Substitutions in a nanobody against CqsS

The target was the CAI-1 autoinducer sensor kinase/phosphatase CqsS.

Target sequence: MTETIALKKSKKIFIFDDNLEILELCTEILEDLGCQVNTSATTNSIEKQVTEFMPDLIFMDNWLPDMSGIEATRLLKANYDLKNIPVIYFSANSNISELAAEAGADDFIAKPFDIDQFENIVQKYVGGIY

Starting nanobody, numbered sequentially along the chain: EVQLVESGGGVVQPGGSLRLSCAASGSAISSMVMYWYRQAAGIERELIATISKRGRIRYVDSVKGRFTISRDNSENTMYLQMNSLRAEDTGLYYCAALLRVGRKYNFYWGQGTLVTVSS

Backbone model:
Amino acid sequence: MTETIALKKSKKIFIFDDNLEILELCTEILEDLGCQVNTSATTNSIEKQVTEFMPDLIFMDNWLPDMSGIEATRLLKANYDLKNIPVIYFSANSNISELAAEAGADDFIAKPFDIDQFENIVQKYVGGIY
Amino acid sequence: EVQLVESGGGVVQPGGSLRLSCAASGSAISSMVMYWYRQAAGIERELIATISKRGRIRYVDSVKGRFTISRDNSENTMYLQMNSLRAEDTGLYYCAALLRVGRKYNFYWGQGTLVTVSS
């Protein structure tokens, strides 16, 4: 049961961040957990990008070149087909909780983070990851 | 212990090519995320290219189309092919690797190899 569930419950995570080091670190952690990961350094055509992948969870950086993470998150939450995908705001900004609330994000994680913090928030929103 | 040793740096004219090597020991590169960084005088060290454990490759915009990262697991060596070199590519080139040991991610650095692009 558990092995069959893990194979059928491989979760899809989309990360929006233009910091290559963060993208590679997070991707490695998530793939080690058995997730399928997509990444993007831009919010350009974000609804199309998200629709083409249909992730189970999105990580959204605050600062992105085309539109802010706040604007991008609001756009996703206003889209009937995408609004139920959890969005985790992540940023080094000291007021991240206020920024996440302003964006309508489901949660946040501050940079820098440790592996336990990152794995715990993933487990909280997609579950079943071992 | 993981050790990384770069080689292949040198002096080259603008428009020229160089191939850098990063020989790893102490662990298989198939278990590592590997990186190329460069550092010009007076500038912070910058990441320029990565190759993941599964072979996913990323480049920063300034080197896309000119540089190619690759690896040979049988030689435990990563490479950076640098073509169409420019004066602003001058700097110390470092390889680095990220390896998960237990629940920790350890980061390892080479000592660097110098690339000089001048006429």

All structures and changes in binding described here were computed, and none was measured.

The first mutant combined R56K and R103H. In the starting binder, Arg56 formed salt bridges with target Glu24 and Glu31, and Arg103 with target Glu119. The mutant greatly underperformed the start in silico and could not be placed reliably on the target. Lysine's shorter reach or histidine's mostly absent charge may have been responsible. The start remained the working design.

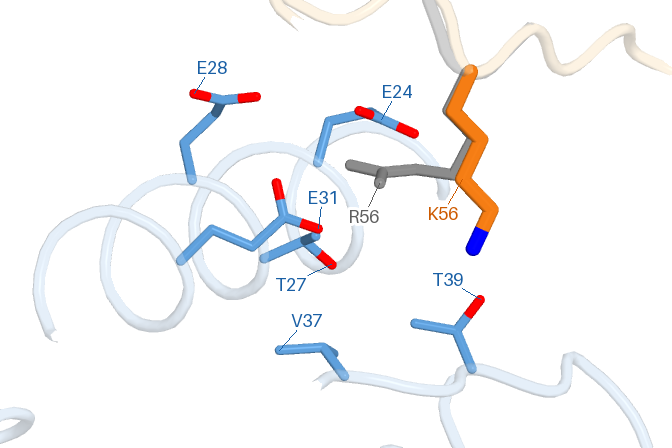
R56K overlaid on the earlier pose, with the old side chain in gray, the new one in orange and target residues, including Glu24 and Glu31, in blue. Only one of the repeated predictions is pictured each time, with dashes for its possible hydrogen bonds; only those that persist from model to model count as bonds in the text.

V33H and R56H replaced the binder's CDR1 Val33, which rested against target Glu28, and its CDR2 Arg56, the partner of target Glu24 and Glu31. The modelled interaction got much weaker. No dependable pose emerged, and the loss of either the packing or the salt bridges could have contributed.

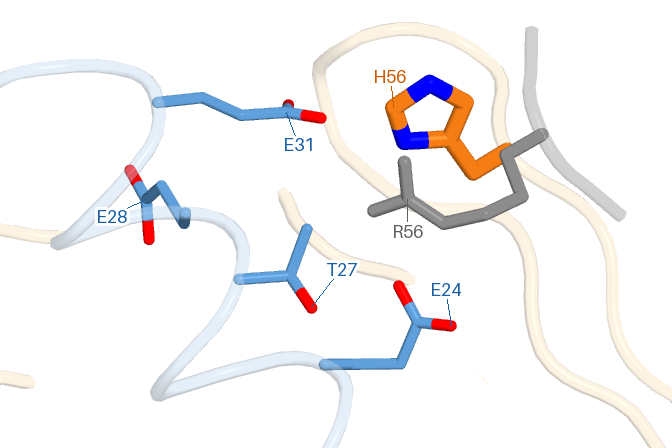
R56H beside target Glu24, Thr27, Glu28 and Glu31.

S52T and R100G changed binder Ser52 in CDR2, which only grazed target Glu24 and Glu28, and binder Arg100 in CDR3, which paired with target Glu119. Together they were predicted to diminish binding sharply, and the pose was uncertain. Glycine removed a charge and may have loosened the loop, but crowding by threonine's extra methyl group was also possible.

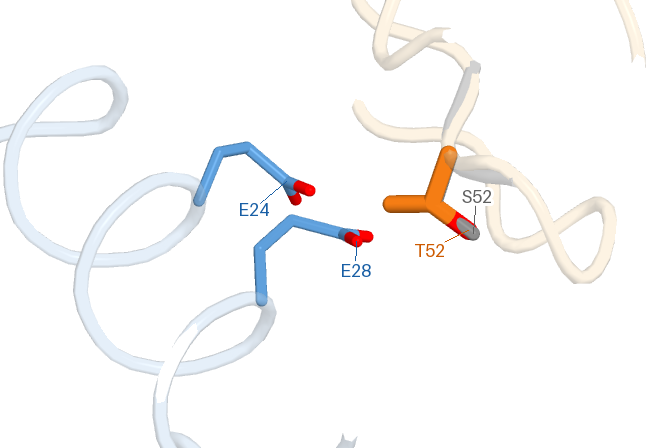
S52T overlaid on the earlier pose, near target Glu24 and Glu28.

V33K alone put a positive charge where the binder's valine had lain against target Glu28. This mutant underperformed by a wide margin in silico and gave no trustworthy contacts. Although lysine can pair with glutamate, the site probably suited nonpolar packing against the glutamate's methylene groups better than a long, charged side chain.

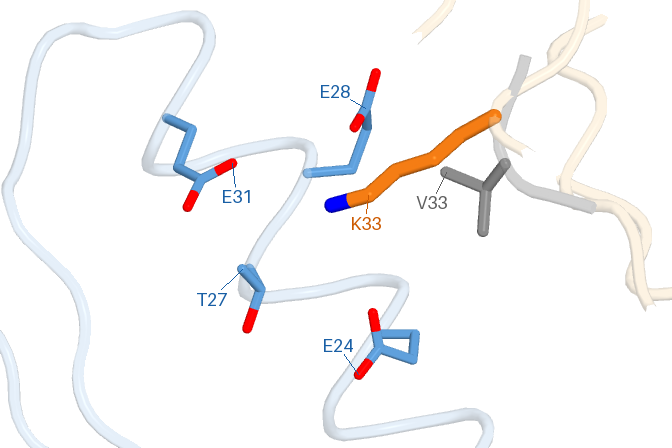
V33K with target Glu24, Thr27, Glu28 and Glu31.

Y105F removed the hydroxyl from the binder's CDR3 Tyr105, which lay against target Ile29 and Ile115 and hydrogen-bonded to target Asp32. The modelled interaction weakened, and the binder's placement became uncertain. Since phenylalanine kept the ring, the likely loss was the hydrogen bond.

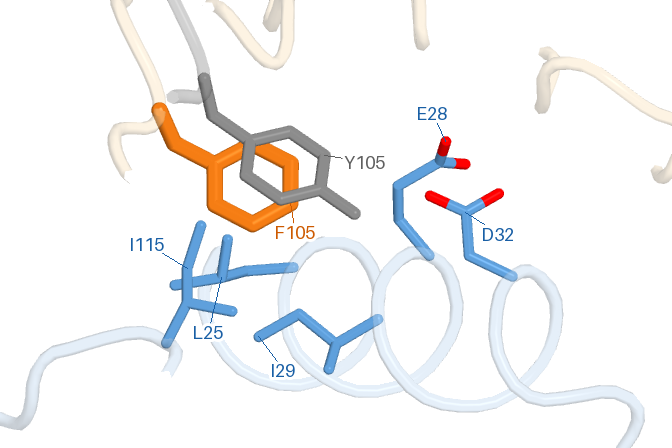
Y105F among target Ile29, Asp32 and Ile115.

R56H was then made on its own, replacing the binder arginine that spanned target Glu24 and Glu31. It was predicted to diminish binding greatly, with no reliable pose. Histidine was probably too short and too weakly charged to link those carboxylates. This substitution was enough to account for the earlier result with V33H, whose own effect stayed unknown.

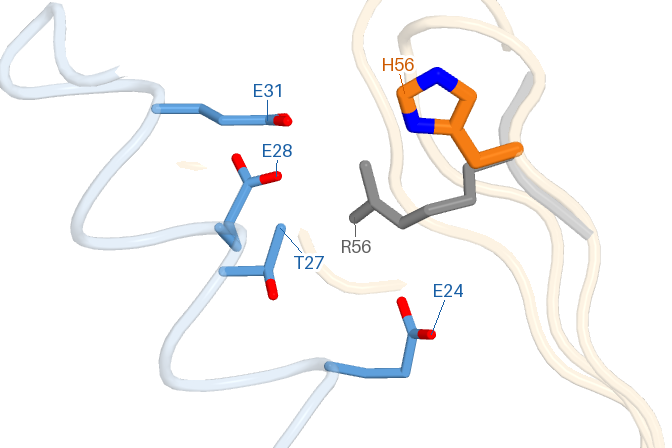
R56H near target Glu24 and Glu31.

R103K and Y105I altered two CDR3 residues of the binder: the arginine paired with target Glu119, and the tyrosine touching target Ile29, Asp32 and Ile115. In silico, the mutant underperformed the working design. Binder Lys103 kept the salt bridge and also paired with target Asp116, while binder Ile105 touched only target Ile115. The added charge pairing apparently did not make up for the tyrosine's lost contacts, though the two effects were not separated.

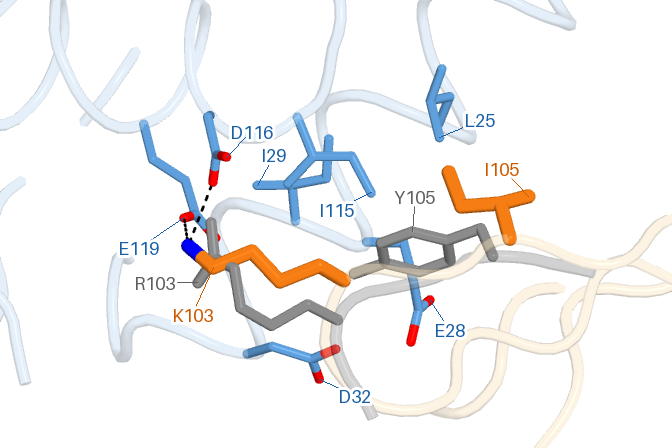
Y105I and R103K with target Ile29, Asp32, Ile115, Asp116 and Glu119.

K104M changed binder Lys104, which had no lasting target contact, and Y105V replaced the neighbouring tyrosine that met target Ile29, Asp32 and Ile115. The modelled interaction became far weaker, leaving no credible pose. Valine has neither a ring nor a hydroxyl, which fitted the other results at position 105, but losing the lysine's charge near an acidic surface may also have mattered.

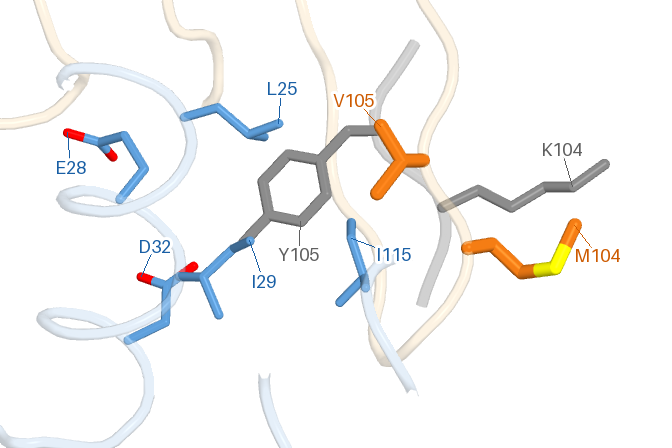
Y105V and K104M with target Ile29, Asp32 and Ile115.

R58S came with R103M. The binder's CDR2 Arg58 had leaned on target Leu20 and formed a salt bridge with target Glu24, while its Arg103 had paired with target Glu119. The combination was predicted to diminish binding severely. Its contacts could not be established, but the loss of two positive charges and serine's short reach were both plausible causes.

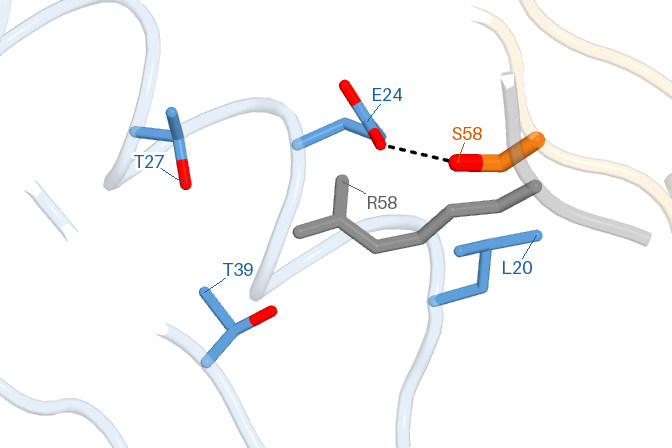
R58S beside target Leu20 and Glu24.

R56L and Y105I put aliphatic side chains in place of the binder arginine bridging target Glu24 and Glu31 and the binder tyrosine contacting target Ile29, Asp32 and Ile115. This mutant underperformed heavily in silico and had no settled pose. Neither new side chain could hydrogen-bond to a carboxylate, so both CDR2 and CDR3 may have lost an anchor.

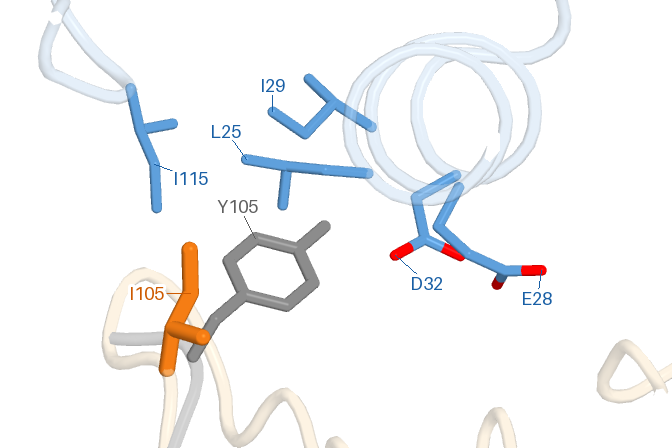
Y105I overlaid on the earlier pose, near target Ile29, Asp32 and Ile115.

R56Y by itself exchanged the binder's partner for target Glu24 and Glu31 for a large, neutral aromatic residue. The modelled interaction was much weaker, and no placement was convincing. As with histidine, a polar ring seemed unable to stand in for arginine's charged guanidinium group.

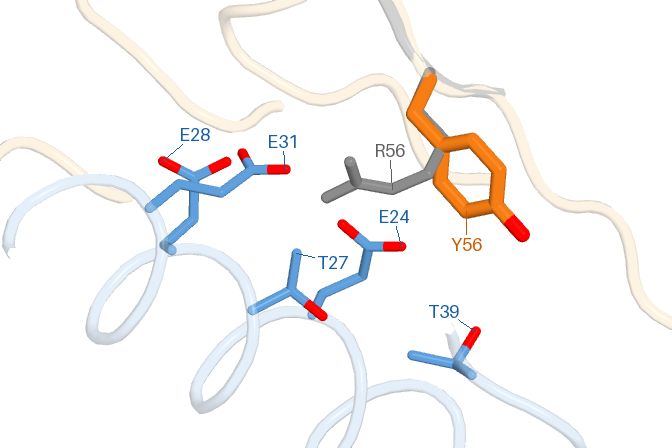
R56Y overlaid on the earlier pose, near target Glu24, Thr27 and Glu31.

R58V and R103I introduced branched hydrophobic residues at binder Arg58, which touched target Leu20 and Glu24, and binder Arg103, which paired with target Glu119. The mutant underperformed greatly in silico, with its pose unresolved. Shortening position 58 or reducing the positive charge could have explained this, as in the earlier mutant at both positions.

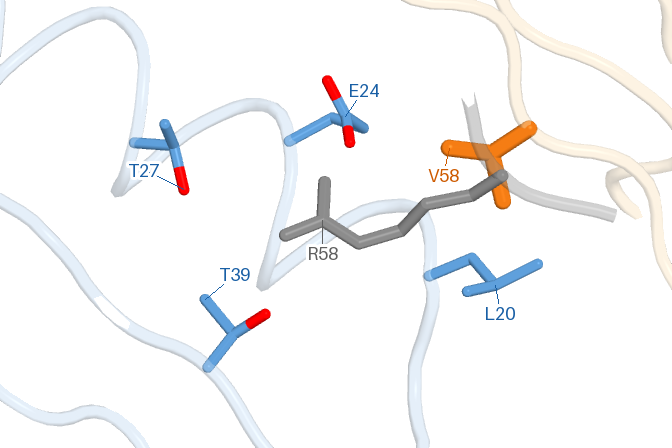
R58V next to target Leu20 and Glu24.

V33L added one carbon to the binder side chain resting on target Glu28. It was predicted to boost binding, and the mutant became the working design. Binder Leu33 still lay against the same glutamate, so no new partner explained the gain. Leucine may simply have filled the space better without burying a charge. In this design, binder Arg103 no longer held a steady target contact.

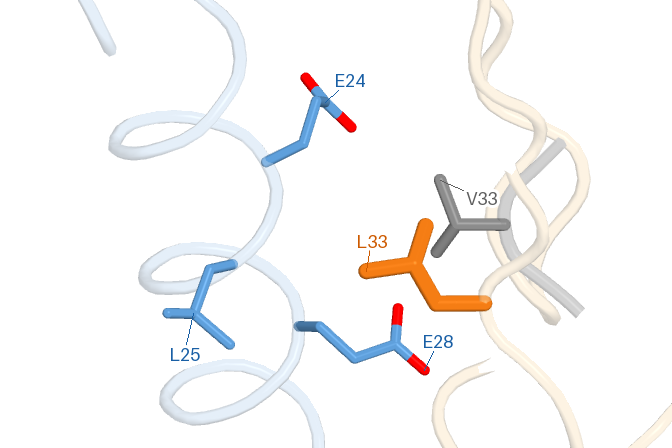
V33L with target Glu24, Leu25 and Glu28.

L33R replaced that binder leucine, which packed against target Glu28, with arginine. The modelled interaction got far weaker than that of the new working design, and the pose was unreliable. Together with V33K, this suggested that a long cationic side chain did not fit here despite the acidic surroundings.

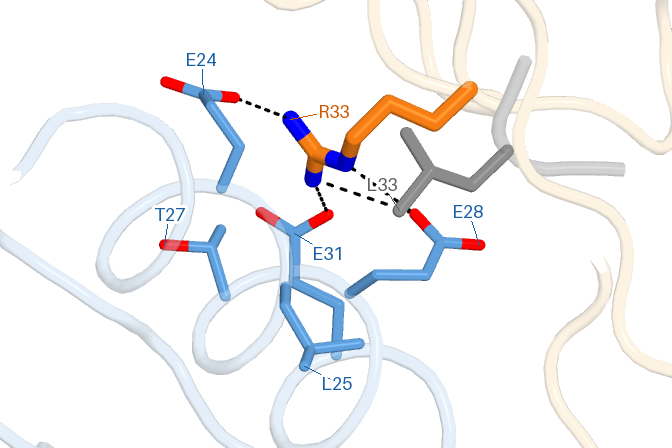
L33R among target Glu24, Leu25, Glu28 and Glu31.

L33D and R103P changed the binder leucine facing target Glu28 and the CDR3 arginine that now lacked a stable partner. They were predicted to diminish binding markedly, and no dependable contacts emerged. Aspartate was probably repelled by the target's glutamates, while proline may have distorted the loop.

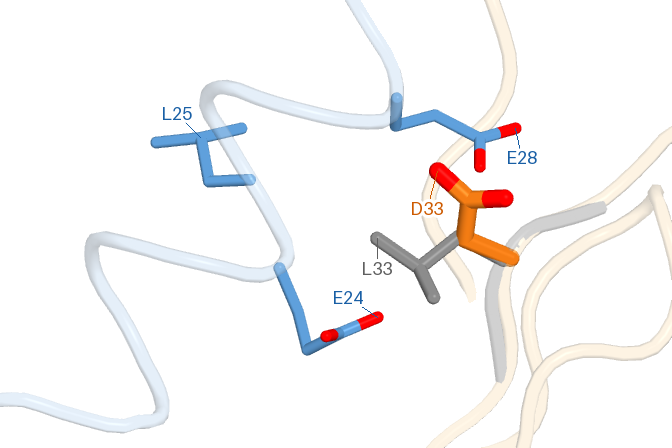
L33D overlaid on the earlier pose, near target Glu24, Leu25 and Glu28.

R58K and R103K swapped two binder arginines for lysines. Arg58 had packed against target Leu20 and Glu24 and formed a salt bridge with the latter, whereas Arg103 had no persistent contact. The mutant outperformed the working design in silico, and both substitutions were carried forward alongside V33L. Binder Lys58 kept the packing without the salt bridge, and binder Lys103 remained unengaged. The contacts did not explain the gain, but they suggested that this salt bridge was dispensable.

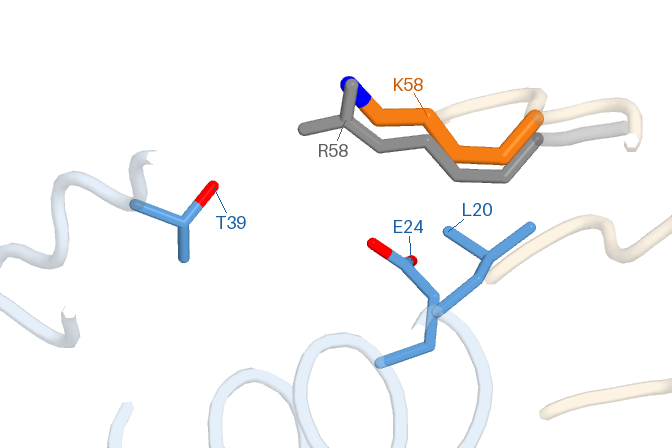
R58K with target Leu20, Glu24 and Thr39.

K103R restored arginine in place of a binder lysine that made no regular contact with the target. The modelled interaction was essentially unchanged, and the working design kept Lys103. The arginine found no steady partner either. Because the two residues appeared interchangeable here, the preceding gain most likely came from R58K.

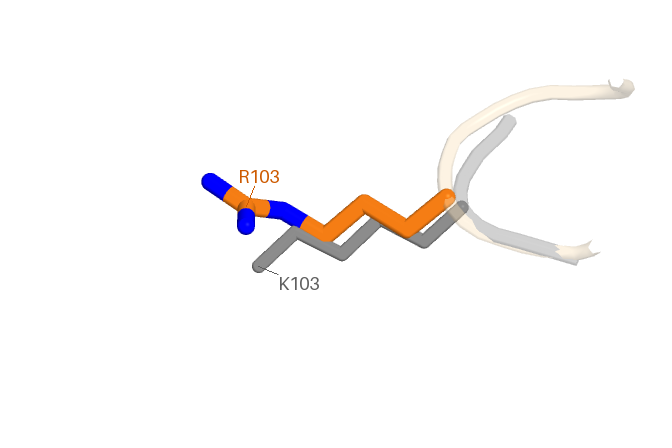
K103R, with no target residue close enough to be drawn.

The best design overall carried V33L, R58K and R103K. It far outperformed the start in silico, and its interface was predicted with confidence.

Final sequence: EVQLVESGGGVVQPGGSLRLSCAASGSAISSMLMYWYRQAAGIERELIATISKRGRIKYVDSVKGRFTISRDNSENTMYLQMNSLRAEDTGLYYCAALLRVGKKYNFYWGQGTLVTVSS

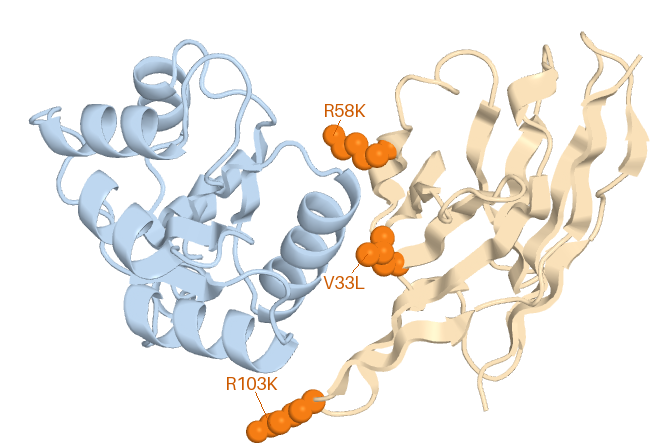
The whole final complex, with the target in pale blue, the binder in pale orange and the side chains changed by V33L, R58K and R103K as orange spheres.

On this acidic, helical surface, the predictions favored a binder with a basic CDR2 and well-fitted packing around it. Binder Arg56 was the clearest requirement, bridging target Glu24 and Glu31 and resting on target Thr27. Binder Tyr105 supplied a ring for target Ile29 and Ile115 and a hydroxyl for target Asp32. Binder position 33 did best with an aliphatic side chain against target Glu28, leucine ahead of valine, and position 58 with a long basic one against target Leu20 and Glu24, lysine apparently ahead of arginine. Position 103 accepted either lysine or arginine in the final design.

The rest of the interface was never varied. Binder Lys53 formed salt bridges with target Glu28 and Asp32, and binder Arg54 with target Glu31 and Asp32. In the binder's framework, Tyr37 hydrogen-bonded to target Glu21, and Leu47 lay against target Leu20 and Glu21.

The predictions argued against replacing binder Arg56 or Tyr105, against making positions 58 and 103 both neutral, and against placing a charge at position 33, even one opposite to that of the nearby glutamates.